Engineer: A tyrosine stands out from a helix in the middle of this site on BirA, the bifunctional ligase/repressor from Bacillota.

The target sequence is: MENEFLKYLKDYHTGKEKAASSAYLQNKLSISSRTIRKIVNQLRNDGIPICSDENGYYYAEDTDEVLNSIYQMTSRIREIARAKNGLVKSLKRFPDNSGQLILQIDGGEEKR

The starting minibinder, 69 residues long, is: SNHEMSADARELLGLFQAAEAFFVDGVELSREELQDIIDRLQRLKDNGDFSDELRANIQSRINDVREAQ

Predicted complex (target, then binder):
């Protein structure tokens, strides 16, 4: 299935303007949206330039499209990291094993 | 084929990876090192043969690094 998906995308959906929606690919290839995400992840892990945006999936036409995808992925990873760091900070609201209450009463200290 | 990766695209990839190491992995960079990333991104935005979308994304990454200085 991975090779069939890759060949289909290369043949008919190369370039951002030819992106195929998840729904279109599900119907065309008789596979679920979960299966598409799994295949795309596996192909990307193998270094195959499968890109996606709000219009669906496409095979990259040039390095510009790949660089845009890398930019977007870094931005998403950064947002996840910010949320994780917020959770780390929140642990200060709980007592440690010594029973000391860790509370950021002045949590309004802001850096600009 | 005409799909060869240009030197400007290689430099841009390296700068995106350096910014990721800084923002995500917490690699410490001096104010001067951050400024070097900004200056090199600006040069690529101004002089590189990139799409309008990628130029906008380069500018956004410049803004991100400036905020972290």
């Amino acid at each position: 299935m991975e090779n069939e998906f890759l060949k289909y995308l290369k043949d008919y959906h190369t370039g951002k303007e030819k992106a195929a929606s998840s729904a279109y690919l599900q119907n065309k290839l008789s596979i679920s949206s979960r299966t598409i995400r799994k295949i795309v992840n596996q192909l990307r892990n193998d270094g195959i330039p499968i890109c996606s945006d709000e219009n669906g999936y496409y095979y990259a036409e040039d390095t510009d499209e790949v660089l845009n995808s890398i930019y977007q992925m870094t931005s998403r990873i950064r947002e996840i990291a910010r949320a994780k760091n917020g959770l780390v900070k929140s642990l200060k609201r709980f007592p440690d094993n010594s029973g000391q209450l860790i509370l950021q009463i002045d949590g309004g200290e802001e850096k600009r | 084929s005409n799909h060869e990766m240009s030197a400007d695209a290689r430099e841009l990839l390296g700068l995106f990876q350096a910014a990721e190491a800084f923002f995500v992995d917490g690699v410490e960079l001096s104010r001067e090192e951050l400024q070097d990333i900004i200056d090199r991104l600006q040069r690529l935005k101004d002089n590189g043969d990139f799409s309008d979308e990628l130029r906008a994304n380069i500018q956004s990454r410049i803004n991100d690094v400036r905020e972290a200085q």

How do they meet?

Analyst: All structures and outcomes here are computed predictions, untested by experiment. That tyrosine, target Tyr71, meets Phe16 from the binder's first helix and Asn57, Ser60 and Arg61 from its third. To one side, binder Leu54 rests against target Asp64, Leu67 and Asn68. To the other, binder Phe23 and Asp64 meet target Arg78. Each trial alters the template, meaning the best design so far.

Engineer: What's the effect of binder Phe23 to Leu on binding?

Analyst: Positive, by prediction, so Leu23 enters the template. Both side chains lie against target Arg78 from the first helix, but binder Arg61 now also touches target Thr74 and hydrogen-bonds to the backbone of Tyr71. The smaller leucine may let the helices settle more snugly.

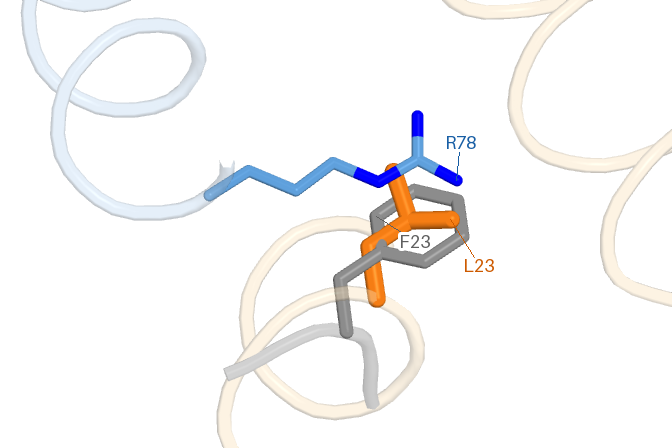
Binder Phe23 to Leu, with the old side chain in gray, the new one in orange and target Arg78 in blue. Dashes in these pictures mark polar contacts in a single prediction; the text counts only contacts that most of the models share.

Engineer: Is Leu13 to Tyr likely to strengthen binding?

Analyst: No, it is predicted to weaken it greatly. On the first helix, Leu13 only grazes target Leu67 and Ile70, whereas tyrosine presses against both. Added contact doesn't explain a loss, though the ring may be too bulky here.

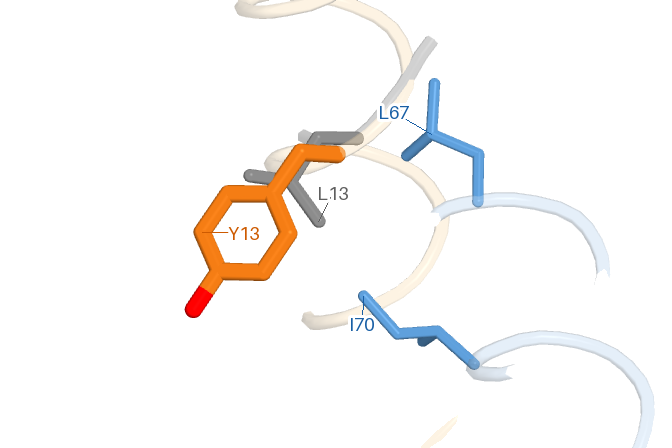
Binder Leu13 to Tyr, with target Leu67 and Ile70.

Engineer: Does Leu54 to Met favour binding or disfavour it?

Analyst: It strongly disfavours it in the predictions. Leu54, on the third helix, nestles among target Asp64, Leu67 and Asn68, while the methionine variant cannot be placed reliably. Both residues are hydrophobic, so shape probably matters.

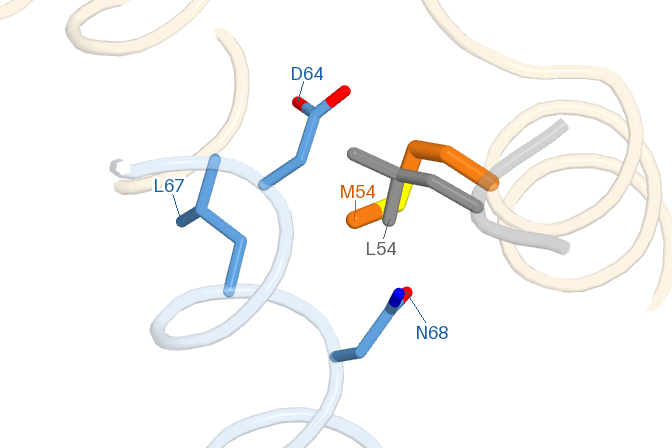
Binder Leu54 to Met, with target Asp64, Leu67 and Asn68.

Engineer: Where does the variant with Val24 to Trp and Arg61 to Met land relative to the template?

Analyst: Far below it, as modelled. In the template, Val24 touches target Ile77 and Arg78, and Arg61 hydrogen-bonds to target Ser75 and the Tyr71 backbone. The variant has no trustworthy bound structure. Tryptophan's bulk or methionine's inability to donate those bonds could be responsible, but the trial doesn't separate them.

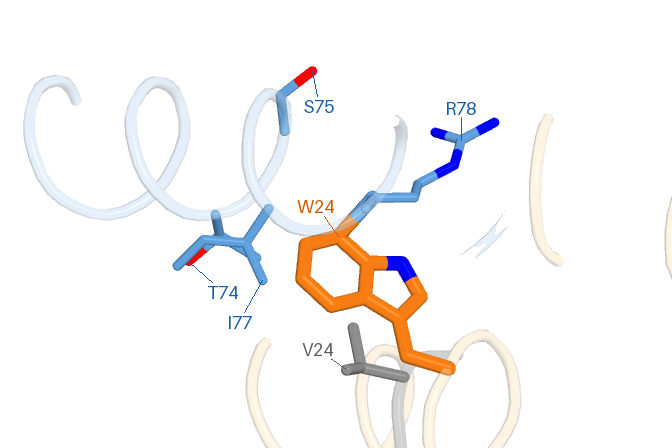
Binder Val24 to Trp, with target Thr74, Ser75, Ile77 and Arg78.

Engineer: What's the effect of Asn57 to Phe on binding?

Analyst: Strongly negative, by prediction. From the third helix, Asn57 hydrogen-bonds to target Asn68 and leans on Tyr71. With phenylalanine, the binder's placement is uncertain. The site may need a compact polar group, which a large ring cannot supply.

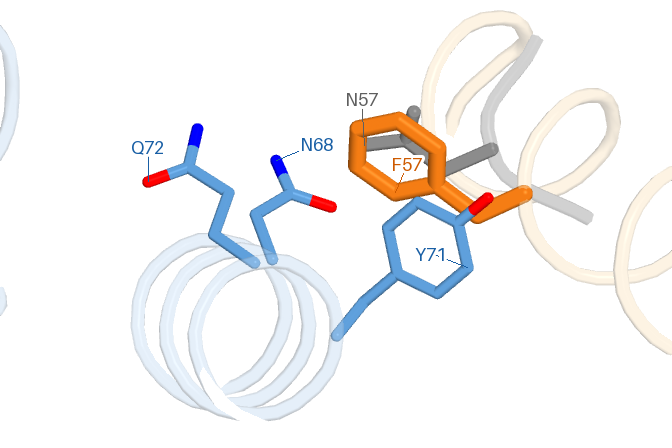
Binder Asn57 to Phe, with target Asn68, Tyr71 and Gln72.

Engineer: Is Phe16 to Leu likely to strengthen binding?

Analyst: No, much weaker binding is expected. Phe16 lies against target Tyr71, while leucine loses that contact and only brushes target Leu67. An aromatic ring seems to provide reach and a broad face that leucine lacks.

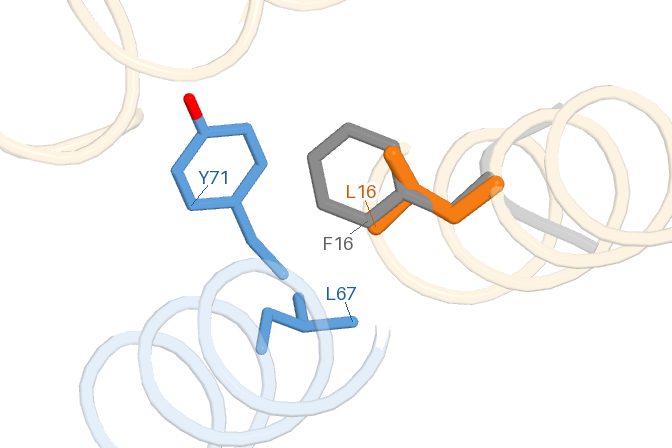
Binder Phe16 to Leu, with target Leu67 and Tyr71.

Engineer: Does Ser60 to Phe favour binding or disfavour it?

Analyst: Neither, the predictions suggest, so the template keeps serine. On the third helix, Ser60 touches target Tyr71 and hydrogen-bonds to it. Phenylalanine keeps the contact without the bond, so either the bond contributes little or the ring makes up for it.

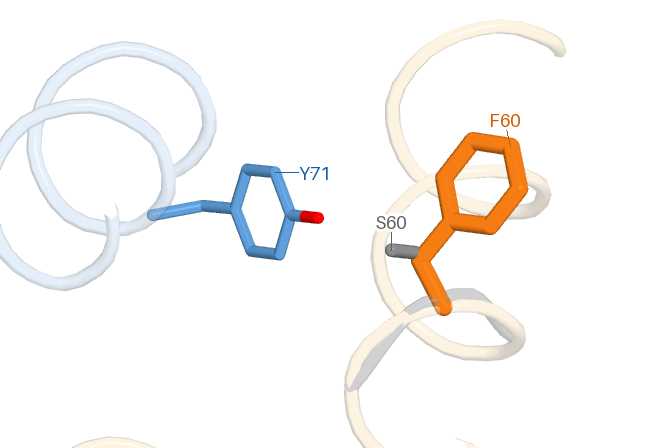
Binder Ser60 to Phe, with target Tyr71.

Engineer: Where does the Leu54 to Ile variant land?

Analyst: Far below the template, as computed. Leucine's fit against target Asp64, Leu67 and Asn68 gives way to an uncertain arrangement. Isoleucine is the same size but branches nearer the backbone, which, as with methionine, suggests a need for leucine's particular shape.

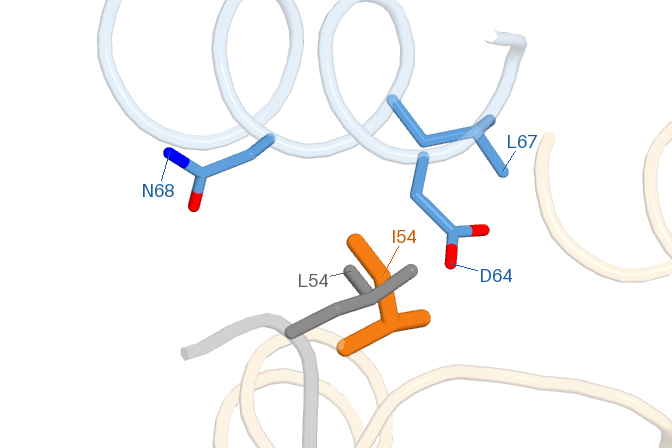
Binder Leu54 to Ile, with target Asp64, Leu67 and Asn68.

Engineer: What's the effect of Asn57 to Lys?

Analyst: Sharply negative for predicted binding. Lysine keeps the hydrogen bond to target Asn68 and lies along Asn68, Tyr71 and Gln72. However, binder Ser60 and Arg61 both lose their hydrogen bonds to target Tyr71. The longer chain may preserve its own bond while unsettling its neighbours.

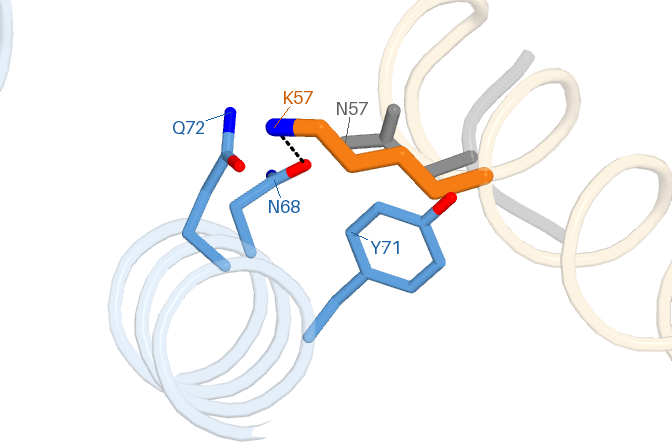
Binder Asn57 to Lys, with target Asn68, Tyr71 and Gln72.

Engineer: Is Asn57 to Arg likely to strengthen binding?

Analyst: No, it is expected to weaken it severely. No dependable arrangement replaces asparagine's contacts with target Asn68 and Tyr71. Arginine has plenty of hydrogen-bond donors, so polarity alone appears insufficient.

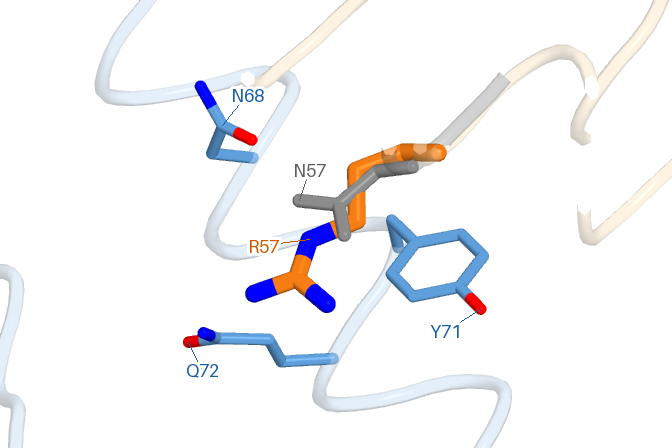
Binder Asn57 to Arg, with target Asn68, Tyr71 and Gln72.

Engineer: Does the binder's Asp64 to Gln favour binding or disfavour it?

Analyst: It disfavours it, as modelled. This third-helix aspartate forms a salt bridge with target Arg78. Glutamine still touches the arginine but is neutral, so the missing negative charge is a plausible cause.

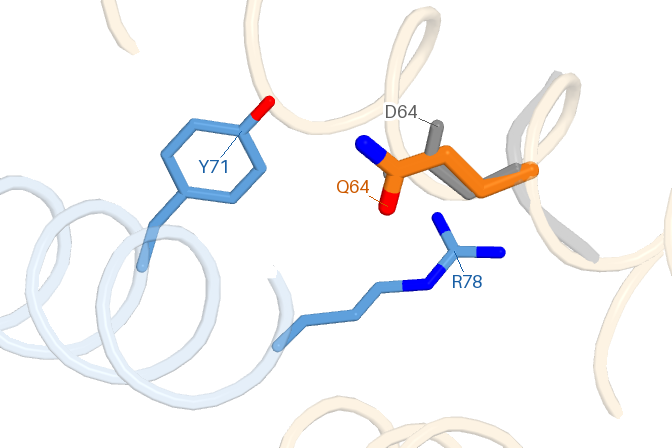
Binder Asp64 to Gln, with target Tyr71 and Arg78.

Engineer: Where does a binder with Leu23 to Asp and Asp64 to Leu land?

Analyst: Far below the template in the predictions. The template offers target Arg78 a nonpolar contact from position 23 and a salt bridge from position 64. Swapping those chemistries leaves no reliable complex. The roles don't seem interchangeable, though neither substitution can be blamed alone.

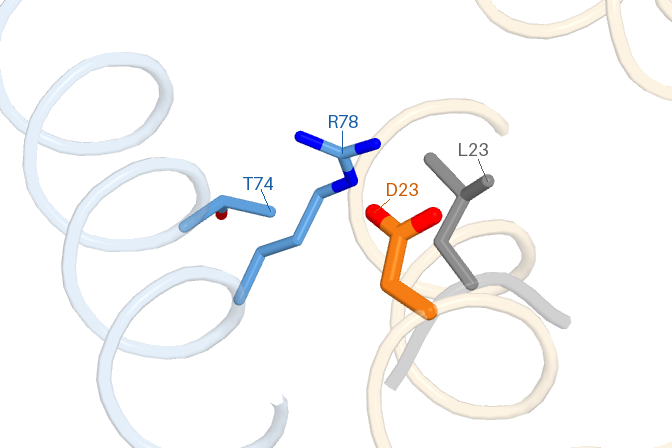
Binder Leu23 to Asp, with target Thr74 and Arg78.

Engineer: What's the effect of binder Lys45 to Ala together with Asp64 to Glu?

Analyst: Positive, by prediction, and both join the template. Position 45, on the second helix, has no lasting target contact before or after. At position 64, the salt bridge gives way to glancing contacts with target Tyr71, Ser75 and Arg78, and binder Ser60 loses its hydrogen bond to Tyr71. These contacts don't explain the gain, and neither substitution is isolated.

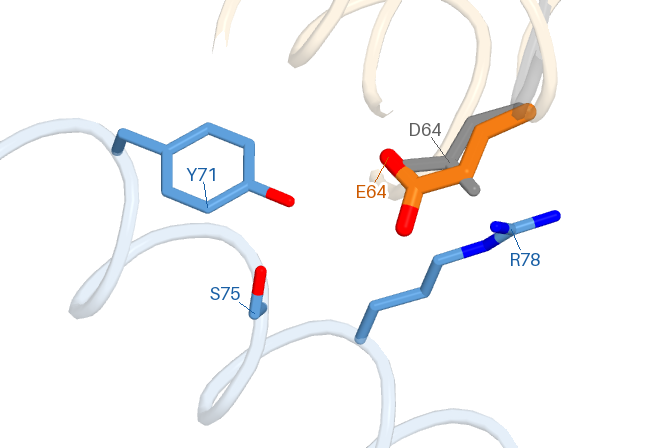
Binder Asp64 to Glu, with target Tyr71, Ser75 and Arg78.

Engineer: Is Ser51 to His likely to strengthen binding?

Analyst: No, it is predicted to be about neutral, so serine stays. This loop residue makes two hydrogen bonds with target Asp64, one involving backbone. Histidine keeps the backbone bond and trades the other for one to target Asp62, while it and binder Phe50 rest against target Asp64. The exchange appears to even out.

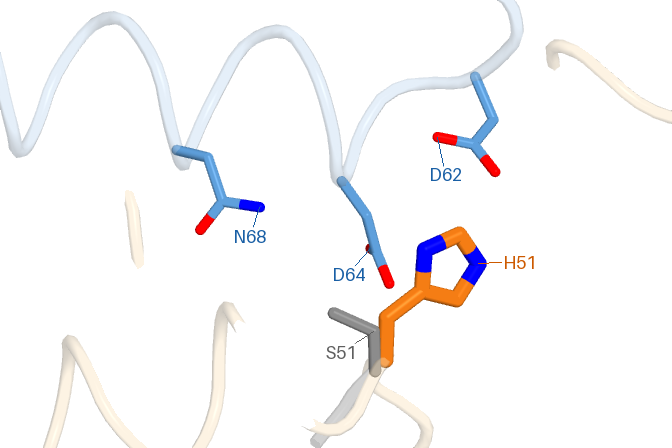
Binder Ser51 to His, with target Asp62, Asp64 and Asn68.

Engineer: Does Asn57 to Val favour binding or disfavour it?

Analyst: It heavily disfavours it, as computed. Valine's side chain cannot reproduce the hydrogen bond to target Asn68, and the variant has no convincing placement. Small size alone seems insufficient, and valine's branching also tends to suit helices poorly.

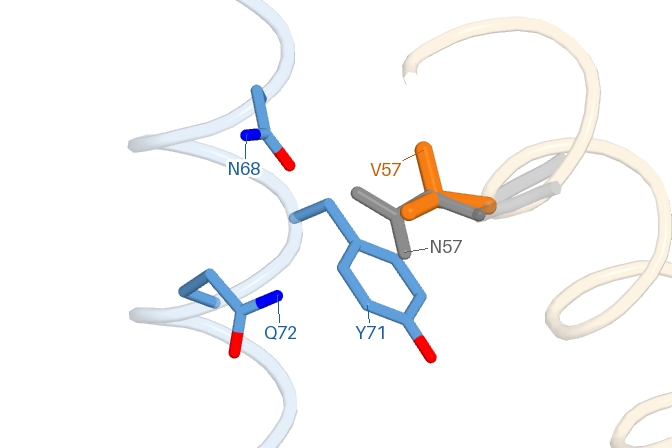
Binder Asn57 to Val, with target Asn68, Tyr71 and Gln72.

Engineer: Where does the variant with Phe16 to Lys and Glu28 to Gln land?

Analyst: Far below the template, by prediction. Phe16 normally meets target Tyr71, while Glu28 sits in a loop with no consistent target contact. The variant's contacts are unresolved. Losing the ring is the likelier cause, given the leucine result at position 16, but Gln28 may contribute.

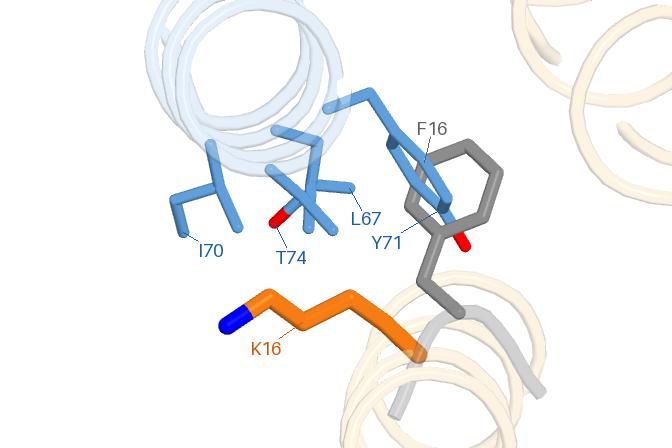
Binder Phe16 to Lys, with target Leu67, Ile70, Tyr71 and Thr74.

Engineer: What's the effect of His3 to Asn with Arg61 to Leu?

Analyst: Strongly negative, as modelled. Loop position 3 has no stable target contact either way. Arg61 touches target Tyr71 and Thr74 and bonds to Ser75 and the Tyr71 backbone, whereas leucine merely skims Tyr71. Binder Glu20 also loses its hydrogen bond to target Thr74, although Glu64 gains a salt bridge with target Arg78. The loss of Arg61's network probably dominates, but the paired substitution leaves that unproven.

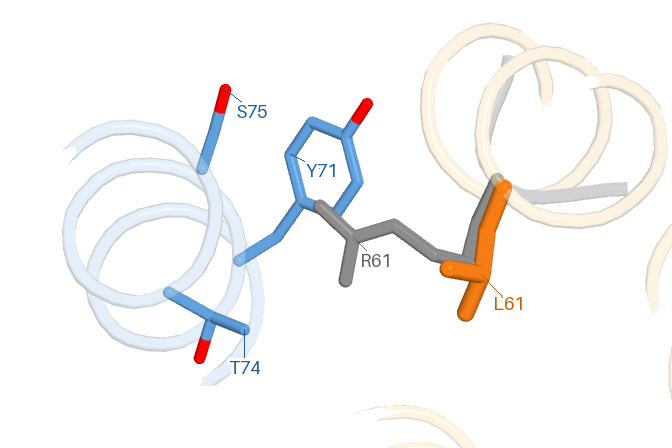
Binder Arg61 to Leu, with target Tyr71, Thr74 and Ser75.

Engineer: Is Glu20 to Lys likely to strengthen binding?

Analyst: Yes, that is the prediction, and Lys20 enters the template. This first-helix position gives up its hydrogen bond to target Thr74 but still lies against it. Elsewhere, target Arg112 gains a contact with binder Phe22 and a backbone hydrogen bond with binder Val27. Binder Glu64 forms a salt bridge with target Arg78, while Val24 leaves target Ile77. The benefit may come from this wider adjustment, since the lysine forms no salt bridge with the target itself.

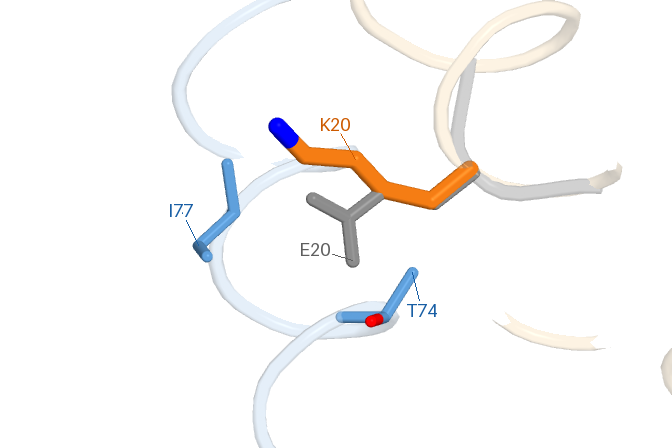
Binder Glu20 to Lys, with target Thr74 and Ile77.

Engineer: Does Val27 to Asp favour binding or disfavour it?

Analyst: Neither, it seems from the predictions, so valine remains. Both residues bond to target Arg112 through the loop's backbone, which may be why the side chain makes little difference.

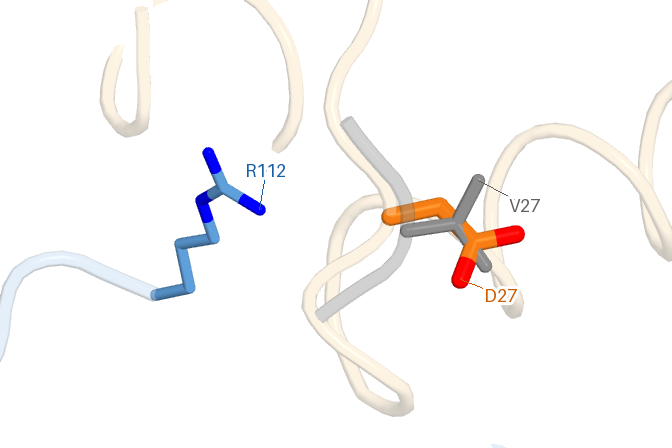
Binder Val27 to Asp, with target Arg112.

Engineer: Which design comes out best overall?

Analyst: The one carrying Glu20 to Lys, Phe23 to Leu, Lys45 to Ala and Asp64 to Glu. It is predicted to be far better than the start, with a confidently modelled interface.

Its sequence is: SNHEMSADARELLGLFQAAKAFLVDGVELSREELQDIIDRLQRLADNGDFSDELRANIQSRINEVREAQ

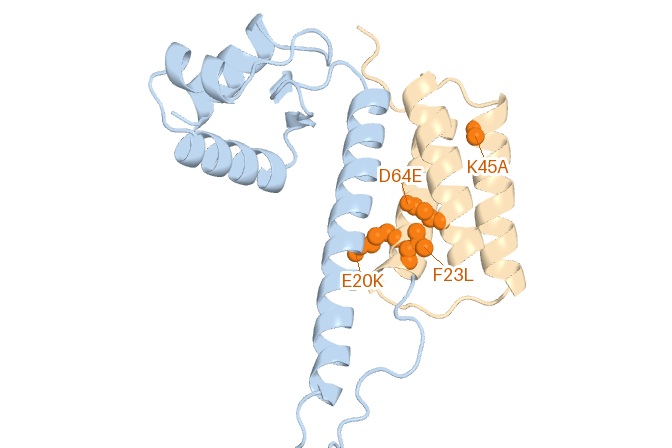
The final complex, with the target in pale blue, the binder in pale orange and side chains that differ from the start as orange spheres.

Engineer: So what does this target want from a binder?

Analyst: The predictions favour a closely fitted core around target Leu67, Asn68 and Tyr71. On the binder, that means an aromatic Phe16, leucine's shape at 54, a compact polar Asn57 and a modestly sized Leu13. It probably also means Arg61, bonding to target Ser75 and the Tyr71 backbone, though that evidence comes from paired substitutions.

Beside target Arg78, they favour leucine at binder position 23 and an acidic residue at 64. Against target Thr74, they prefer lysine to glutamate at binder position 20. Binder positions 27, 51 and 60 each accept the one alternative tried, without gain.

The changes to avoid in the binder are tyrosine's bulk at 13, losing the ring at 16, removing the charge at 64, and replacing Leu54 or Asn57, even with residues of similar size.